Client: The target is alpha-ribazole phosphatase from a Chloroflexota bacterium, with this sequence: MRKIILVRHGQTNSNIAGTTQGHTDTSLNETGIVQAQKTGEYIRKNYNISESWSSDLTRCQMTINQITKKFTTTKLLREMSFGNWENKKFQVLKKQFPELTKMFVQGSEKFKAPKGESFQDMADRSIRFISKLNDEDNQGDYLIVTHGGLLRILIISFLNMPMKNSVNFYFDNCSITEIAYDLSNNSLLTKLNATEHLK

The starting binder is a nanobody: QVQLVESGGGMVQPGGSLRLSCAASGFIFSASWMSWVRRAPGKGPEWVSYINPNGDFIDYADSVKGRFTISRDNAKNTLYLQMNSLKPEDTALYYCARAADIFFLLIGHIWGQGTQVTVSS

Backbone model:
């Protein structure tokens, strides 16, 4: 089985402020840079990475640049687009749109911010990304650097779980999650939200 | 491993005050959102307050606004809850919790054993 190593990008100031990011192209803060450096040291020591992918958004590219110099960017790995909800404090959105924010928190298939994406839109592009993880028959592991929301969807897709359960997964910034994966559609979650390397 | 240890609970008369503490280890405290959650006898969890990593974004449940104050000391890895003008309905087991950002605080994240607060005559 090949290992798929999943990393959430390092901390941004929007993470601290409770401000939605989505497709808005935010950068890592100082803490996020340190997190990414420690993650790079750990991954280079513990895994033999043959192929690497990152969301094209700056916070993910800044993270993966601390891990490896060779990677492919793709829009398929972007965070959920929040559309008109981008750059808003979530607490303000909760007060203004109590039912729609409830749908988001619950992982409802009916959730969609105005001009944004639904959970199904995320699932559709995650399936397209997973199909790109081609049968290369090389002996290396894969590295994927992406966002908290997309990570939830990727886990659901690898484990063949119901979409509503995506909200049951929690990922710290620069956490490491590991899937043992083969072409026979067998997937094992072998590590979830590991942060010991960040100490 | 992540550890959150609450303390400072006890028995107090209505109108009294208590200060709760939460000692944190096993994660970068200064990079985390922190919250207080409470569970009254026979009831489910109720969110009380949260505070962002820098301490400059704070919110409270309506039931405690003006009486409770959340704070943090990032140098000591400690979260606090100052509880004033306590009422019998504040009687509960109080827990602290943490997450990387506010979106994860809304998804059941009680981490400690809790500290009991009892307000009665």
């Amino acid at each position: 089985m090949r290992k798929i190593i999943l990393v959430r990008h390092g901390q941004t100031n929007s993470n601290i402020a409770g401000t939605t990011q989505g497709h808005t192209d935010t950068s890592l803060n100082e803490t996020g840079i340190v997190q990414a450096q420690k993650t790079g040291e750990y991954i280079r020591k513990n895994y033999n990475i043959s192929e690497s992918w990152s969301s094209d958004l700056t916070r993910c590219q800044m993270t993966i640049n601390q891990i490896t110099k060779k990677f492919t960017t793709t829009k398929l790995l972007r965070e959920m687009s929040f559309g008109n909800w981008e750059n808003k404090k979530f607490q303000v959105l909760k007060k203004q749109f109590p039912e729609l924010t409830k749908m988001f928190v619950q992982g409802s298939e009916k959730f969609k911010a105005p001009k944004g994406e639904s959970f199904q839109d995320m699932a559709d592009r995650s399936i397209r990304f997973i199909s790109k993880l081609n049968d290369e028959d090389n002996q290396g592991d894969y590295l994927i650097v992406t966002h908290g929301g997309l990570l939830r969807i990727l886990i659901i897709s690898f484990l063949n779980m119901p979409m509503k359960n995506s909200v049951n997964f929690y990922f710290d910034n620069c956490s490491i999650t590991e899937i043992a994966y083969d072409l026979s559609n067998n997937s094992l979650l072998t590590k979830l939200n590991a942060t010991e390397h960040l100490k | 491993q992540v550890q959150l240890v609450e303390s400072g609970g006890g028995m107090v008369q209505p109108g009294g005050s208590l200060r709760l503490s939460c000692a944190a280890s096993g994660f970068i405290f200064s990079a985390s959102w922190m919250s207080w959650v409470r569970r009254a006898p026979g009831k489910g969890p109720e969110w009380v307050s949260y505070i962002n990593p820098n301490g400059d974004f704070i919110d409270y449940a309506d039931s405690v606004k003006g009486r409770f104050t959340i704070s943090r000391d990032n140098a000591k890895n400690t979260l606090y809850l100052q509880m004033n003008s306590l009422k019998p309905e504040d009687t509960a087991l109080y827990y602290c919790a943490r997450a990387a950002d506010i979106f994860f605080l809304l998804i059941g994240h009680i981490w400690g054993q809790g500290t009991q607060v009892t307000v009665s005559s």

How does it sit on the target?

Consultant: All structures and binding effects here are computed, and would need experiments to confirm them. Numbering runs sequentially along each chain, without an antibody scheme.

In the binder's CDR3 loop, Asp101 forms a salt bridge with target Arg8, and Arg98 another with target Asp172. Binder Phe103 and Leu106 rest on a hydrophobic patch around target Phe90, while binder Phe104 lies against target Arg152 and Tyr170. From CDR1, Trp33 covers the target's Asn15 to Gly18 stretch, and several CDR2 residues meet target Gln91.

Client: Could you say whether Ile107 to Ser in the binder is a favourable change?

Consultant: Yes, it is predicted to be favourable, and it is carried forward. In CDR3, Ile107 only grazes target Arg152 and Val167, whereas serine hydrogen bonds to Arg152. A small hydroxyl group probably suits that charged neighbour better than a branched hydrocarbon does.

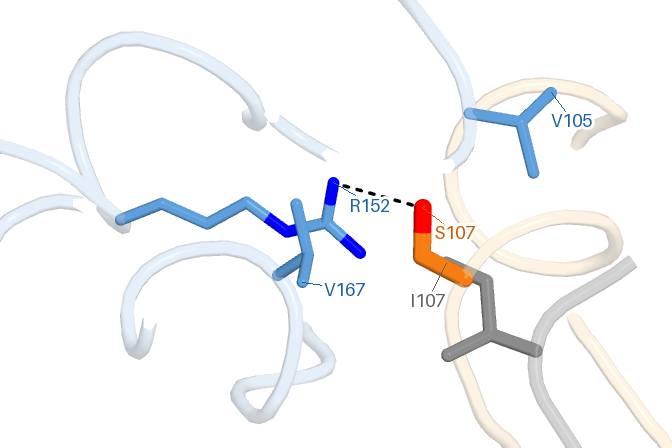
Ile107 to Ser, with the old side chain in gray, the new one in orange, and target Val105, Arg152 and Val167 in blue. Each close-up shows one of several predicted models, with close polar atoms joined by dashes; the description keeps to bonds found in a majority of the models.

Client: What's the binding verdict on Asp101 to Ala?

Consultant: Unfavourable, with much weaker binding predicted. Asp101 pairs with target Arg8 and hydrogen bonds to target Asn15. Alanine can do neither, and the variant has no reliable placement on the target, which suggests that the carboxylate helps anchor CDR3.

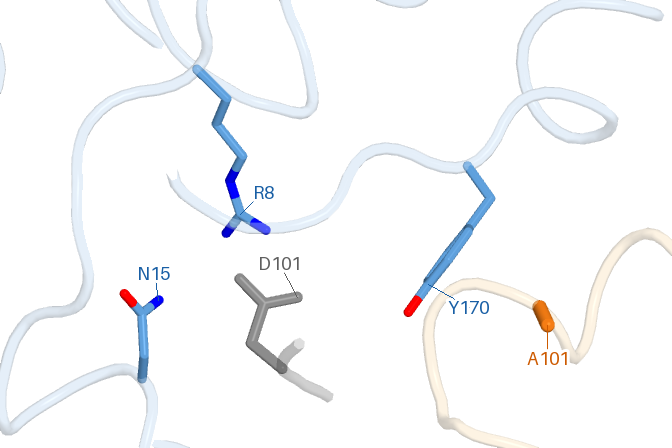
Asp101 to Ala, overlaid on the earlier design's pose, with target Arg8, Asn15 and Tyr170.

Client: Should binder Phe104 to Arg be considered a downgrade from the best design so far?

Consultant: Yes, a large predicted downgrade. This CDR3 ring nestles among target Arg8, Gly148, Arg152, Tyr170 and Phe171. With arginine, no convincing complex emerges, plausibly because aromatic packing is lost and a positive charge arrives beside the target's arginines.

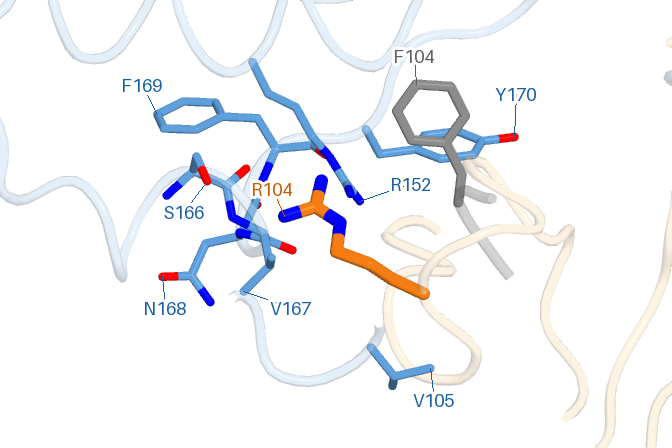
Binder Phe104 to Arg, overlaid on the earlier design's pose, with target residues including Arg152, Val167 and Tyr170.

Client: Would you keep Gly108 to Phe or drop it?

Consultant: Either way, since predicted binding hardly shifts; the best design so far retains glycine. Gly108 in CDR3 only brushes target Val167 and Tyr170, and phenylalanine finds no lasting partner, so the added ring seems to contribute little.

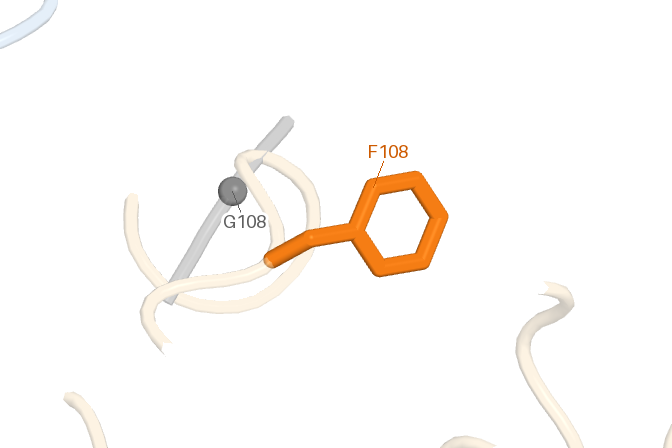
Gly108 to Phe, with the old binder overlaid on the new pose and no target residue near enough to draw.

Client: Is Phe103 to Tyr a favourable change?

Consultant: It is predicted to be neutral, so phenylalanine stays. Either ring at this CDR3 position leans on the target's own Phe104, and the extra hydroxyl appears to be tolerated without adding anything.

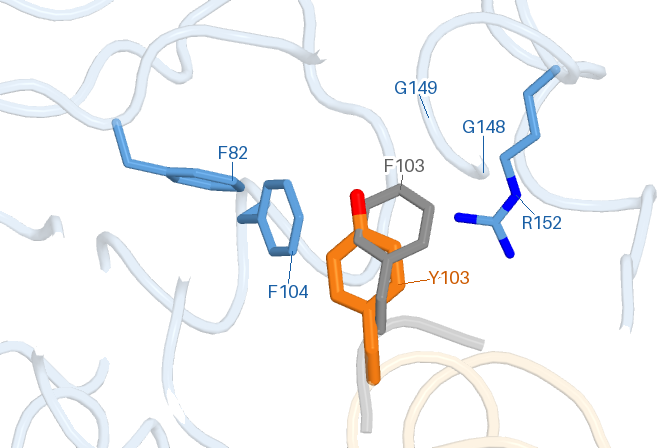
Phe103 to Tyr, with target residues including Phe82, Phe104 and Arg152.

Client: What's the verdict on Asp59 to Leu?

Consultant: Unfavourable: binding is expected to be far weaker. In the best design so far, this CDR2 aspartate forms a salt bridge with target Lys94. Leucine is similar in size but uncharged, and losing that pairing may be why the variant has no dependable pose.

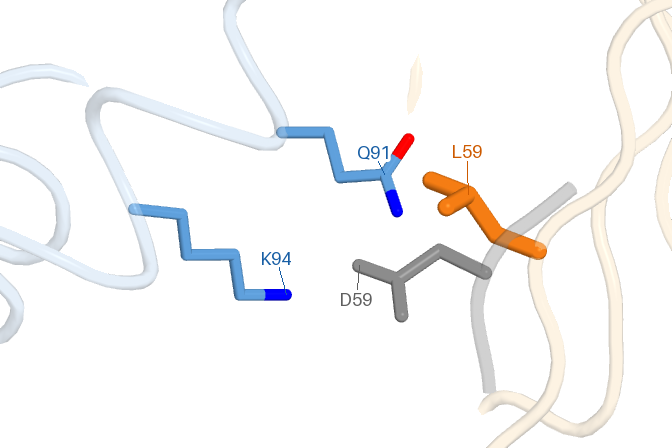
Asp59 to Leu, with target Gln91 and Lys94.

Client: Does Ala99 to Arg count as a downgrade?

Consultant: Yes, a severe one in the predictions. Ala99 in CDR3 sits against target Tyr170, and with arginine the binder's placement becomes uncertain. A long, charged side chain probably cannot fit where the methyl group does.

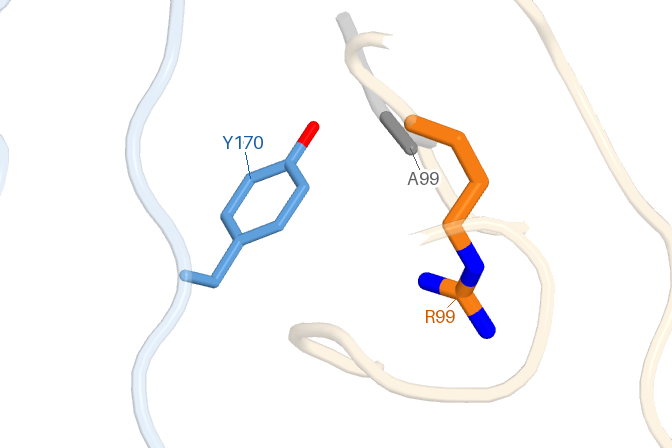
Ala99 to Arg, with target Tyr170.

Client: Would you keep or drop Ala31 to Asn?

Consultant: Keep it; predicted binding improves, and it joins the best design so far. In CDR1, Ala31 makes a backbone hydrogen bond to target Gln11, while asparagine only skims target Gln11, Thr31 and Gln35. An amide may suit those polar neighbours, but the contacts don't really explain the gain.

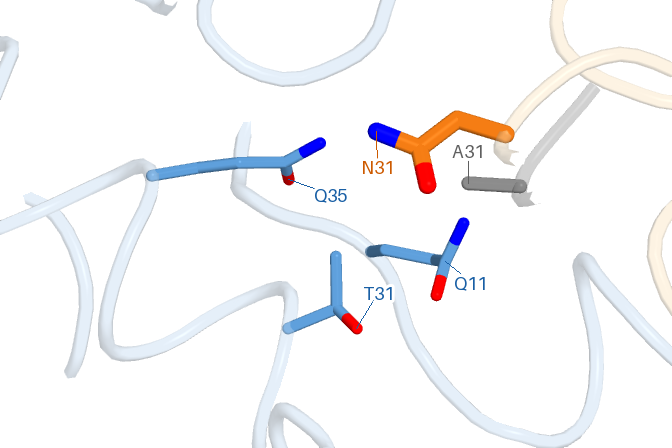
Ala31 to Asn, with target Gln11, Thr31 and Gln35.

Client: Could you say whether Ser107 to Tyr helps binding?

Consultant: No, it is predicted to be strongly unfavourable. Serine's hydrogen bond to target Arg152 disappears, and tyrosine makes no stable contact in return. Binder Ala100 gains packing and a backbone hydrogen bond with target Tyr170, but binder Phe104 loses target Gly148 and binder Leu106 loses target Phe90. Since serine also beats isoleucine, the position seems to need something both small and polar.

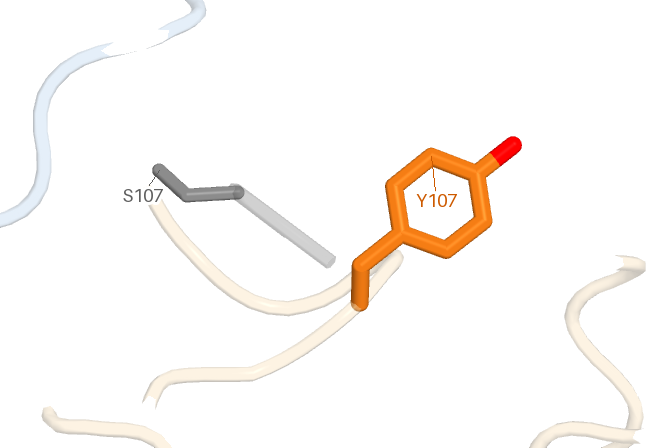
Ser107 to Tyr, with the old binder overlaid on the new pose and no target residue near enough to draw.

Client: What's the binding verdict on Trp33 to Phe?

Consultant: Unfavourable, with much weaker computed binding. Trp33 hydrogen bonds to the backbone of target Asn15 and lies across Ile16, Ala17 and Gly18. Phenylalanine still reaches Ile16 and Gly18, but loses Ala17 and has no ring NH to donate that bond. New contacts elsewhere, including binder Phe103 with target Glu79 and Phe82, apparently don't compensate.

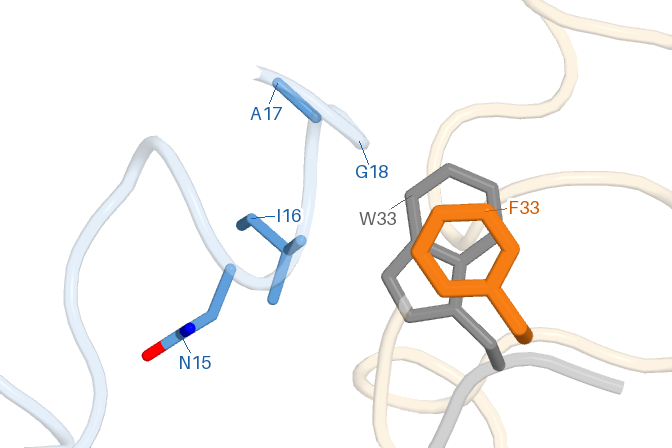
Trp33 to Phe, with target Asn15, Ile16, Ala17 and Gly18.

Client: Is Phe57 to Ile a downgrade from the best design so far?

Consultant: No, a predicted upgrade, and it is carried forward. The CDR2 phenylalanine rests on target Lys89 and Gln91, whereas isoleucine meets target Ala17, perhaps a better match for a compact hydrophobic group. Target Tyr170 also gains packing from binder Ala99 and a backbone hydrogen bond from binder Ala100, so some benefit may be indirect.

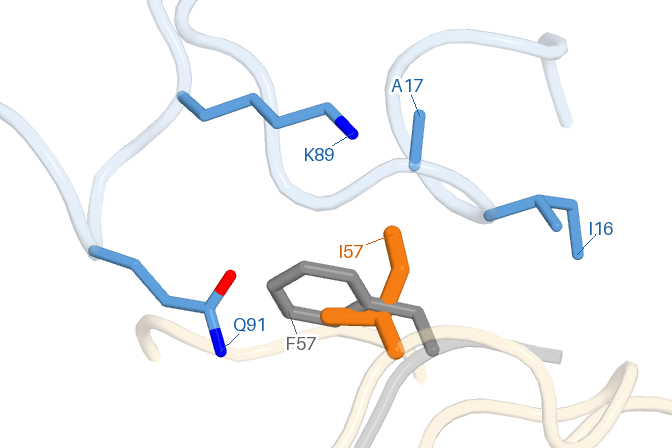
Phe57 to Ile, with target Ile16, Ala17, Lys89 and Gln91.

Client: Would you keep Ile102 to Phe?

Consultant: Drop it; modelled binding suffers. Both side chains at this CDR3 position touch target Gly18 and Phe90, and the variant even adds contacts elsewhere, such as binder Ile28 with target Leu198. The contacts leave this loss unexplained.

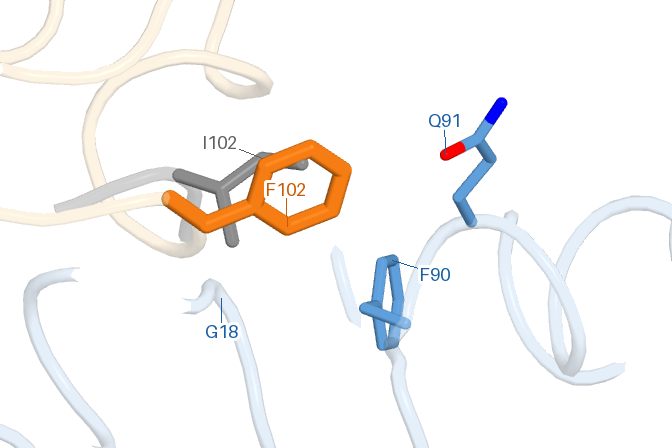
Ile102 to Phe, with target Gly18, Phe90 and Gln91.

Client: Is His109 to Gly favourable for binding?

Consultant: Yes, it is predicted to be favourable, and it becomes part of the best design so far. Neither residue holds on to the target from this CDR3 position. However, neighbouring Ile110 now settles against target Tyr170, while binder Ala100 loses contact with target Asp172. Glycine may give the loop freedom to adjust.

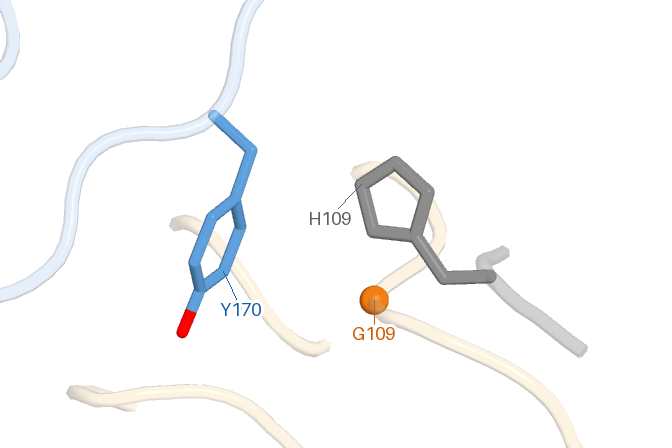
His109 to Gly, with target Tyr170.

Client: What's the verdict on Asp59 to Leu in this updated design?

Consultant: Unfavourable again, with far weaker binding predicted. In this trial both aspartate and leucine lie against target Gln91, and binder Ile110 loses its contact with target Tyr170. The salt bridge to target Lys94 therefore cannot explain both trials; more likely, this polar surface is a poor home for leucine.

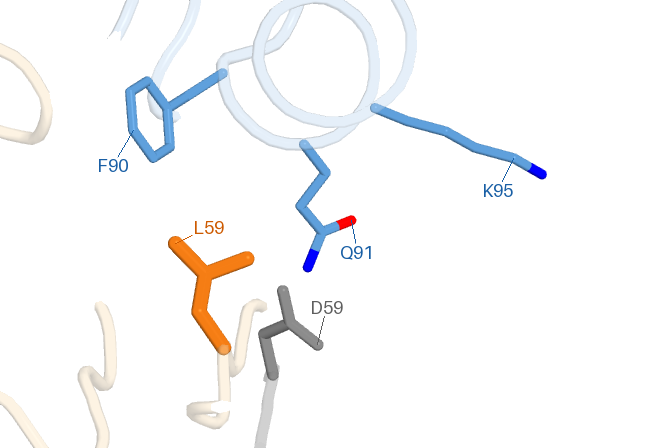
Asp59 to Leu, with target Phe90, Gln91 and Lys95.

Client: Should Asp101 to Trp be considered a downgrade?

Consultant: Yes, a large computed downgrade. The salt bridge to target Arg8 is gone, and no trustworthy pose remains. With small alanine and bulky tryptophan both faring badly, the missing negative charge is the likeliest common cause.

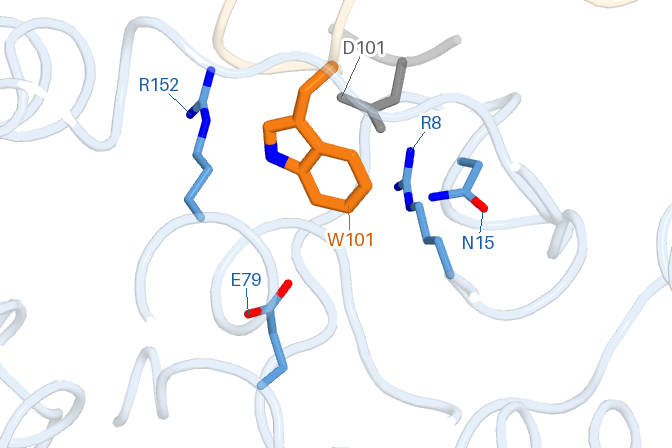
Asp101 to Trp, overlaid on the earlier design's pose, with target Arg8, Asn15, Glu79 and Arg152.

Client: Would you keep binder Phe104 to Leu or drop it?

Consultant: Drop it; binding is expected to suffer. Leucine still touches target Tyr170 but gives up Arg8, Gly148, Arg152 and Phe171, and binder Ser107 loses its hydrogen bond to target Arg152. Being hydrophobic seems insufficient here without the broad, flat ring.

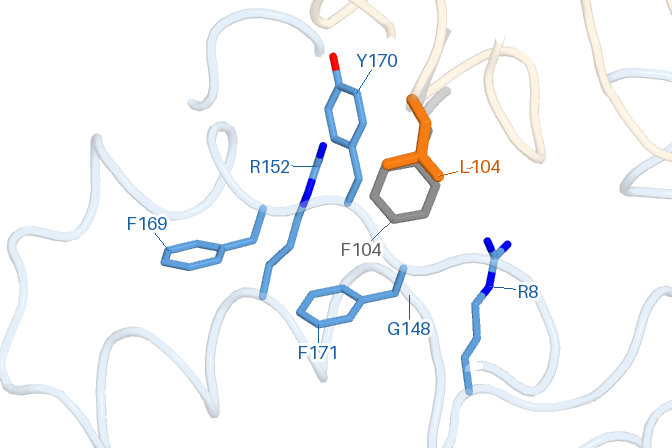
Binder Phe104 to Leu, with target residues including Arg8, Gly148, Arg152, Tyr170 and Phe171.

Client: Which design ranks best overall?

Consultant: The one combining Ala31 to Asn, Phe57 to Ile, Ile107 to Ser and His109 to Gly. It is predicted to bind far better than the start, with a confidently modelled interface.

Its sequence is: QVQLVESGGGMVQPGGSLRLSCAASGFIFSNSWMSWVRRAPGKGPEWVSYINPNGDIIDYADSVKGRFTISRDNAKNTLYLQMNSLKPEDTALYYCARAADIFFLLSGGIWGQGTQVTVSS

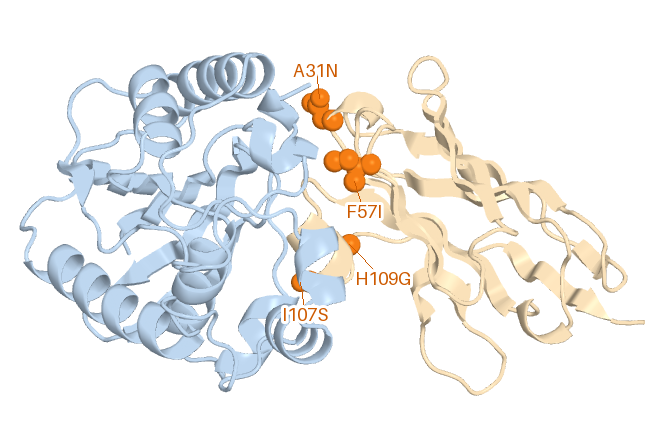
The whole final complex, with the target in pale blue, the binder in pale orange, and side chains that differ from the start as orange spheres.

Client: What does this target want from a binder?

Consultant: The predictions favour an interface carried by binder Asp101, Phe104 and Trp33: a carboxylate for target Arg8, an aromatic ring among target Arg152, Tyr170 and Phe171, and an indole that covers target Ile16 to Gly18 while hydrogen bonding to the Asn15 backbone.

Around these, they favour a small polar serine at binder position 107 beside target Arg152, aspartate at 59 near target Gln91, and isoleucine over phenylalanine at 57 and 102. Either phenylalanine or tyrosine serves at 103. Binder Asn31 and Gly109 are preferred too, though neither makes firm contact itself.

They argue against removing the acidic groups at binder positions 59 and 101, placing arginine at 99 or 104, shrinking the aromatic side chains at 33 and 104, or putting a bulky residue at 107.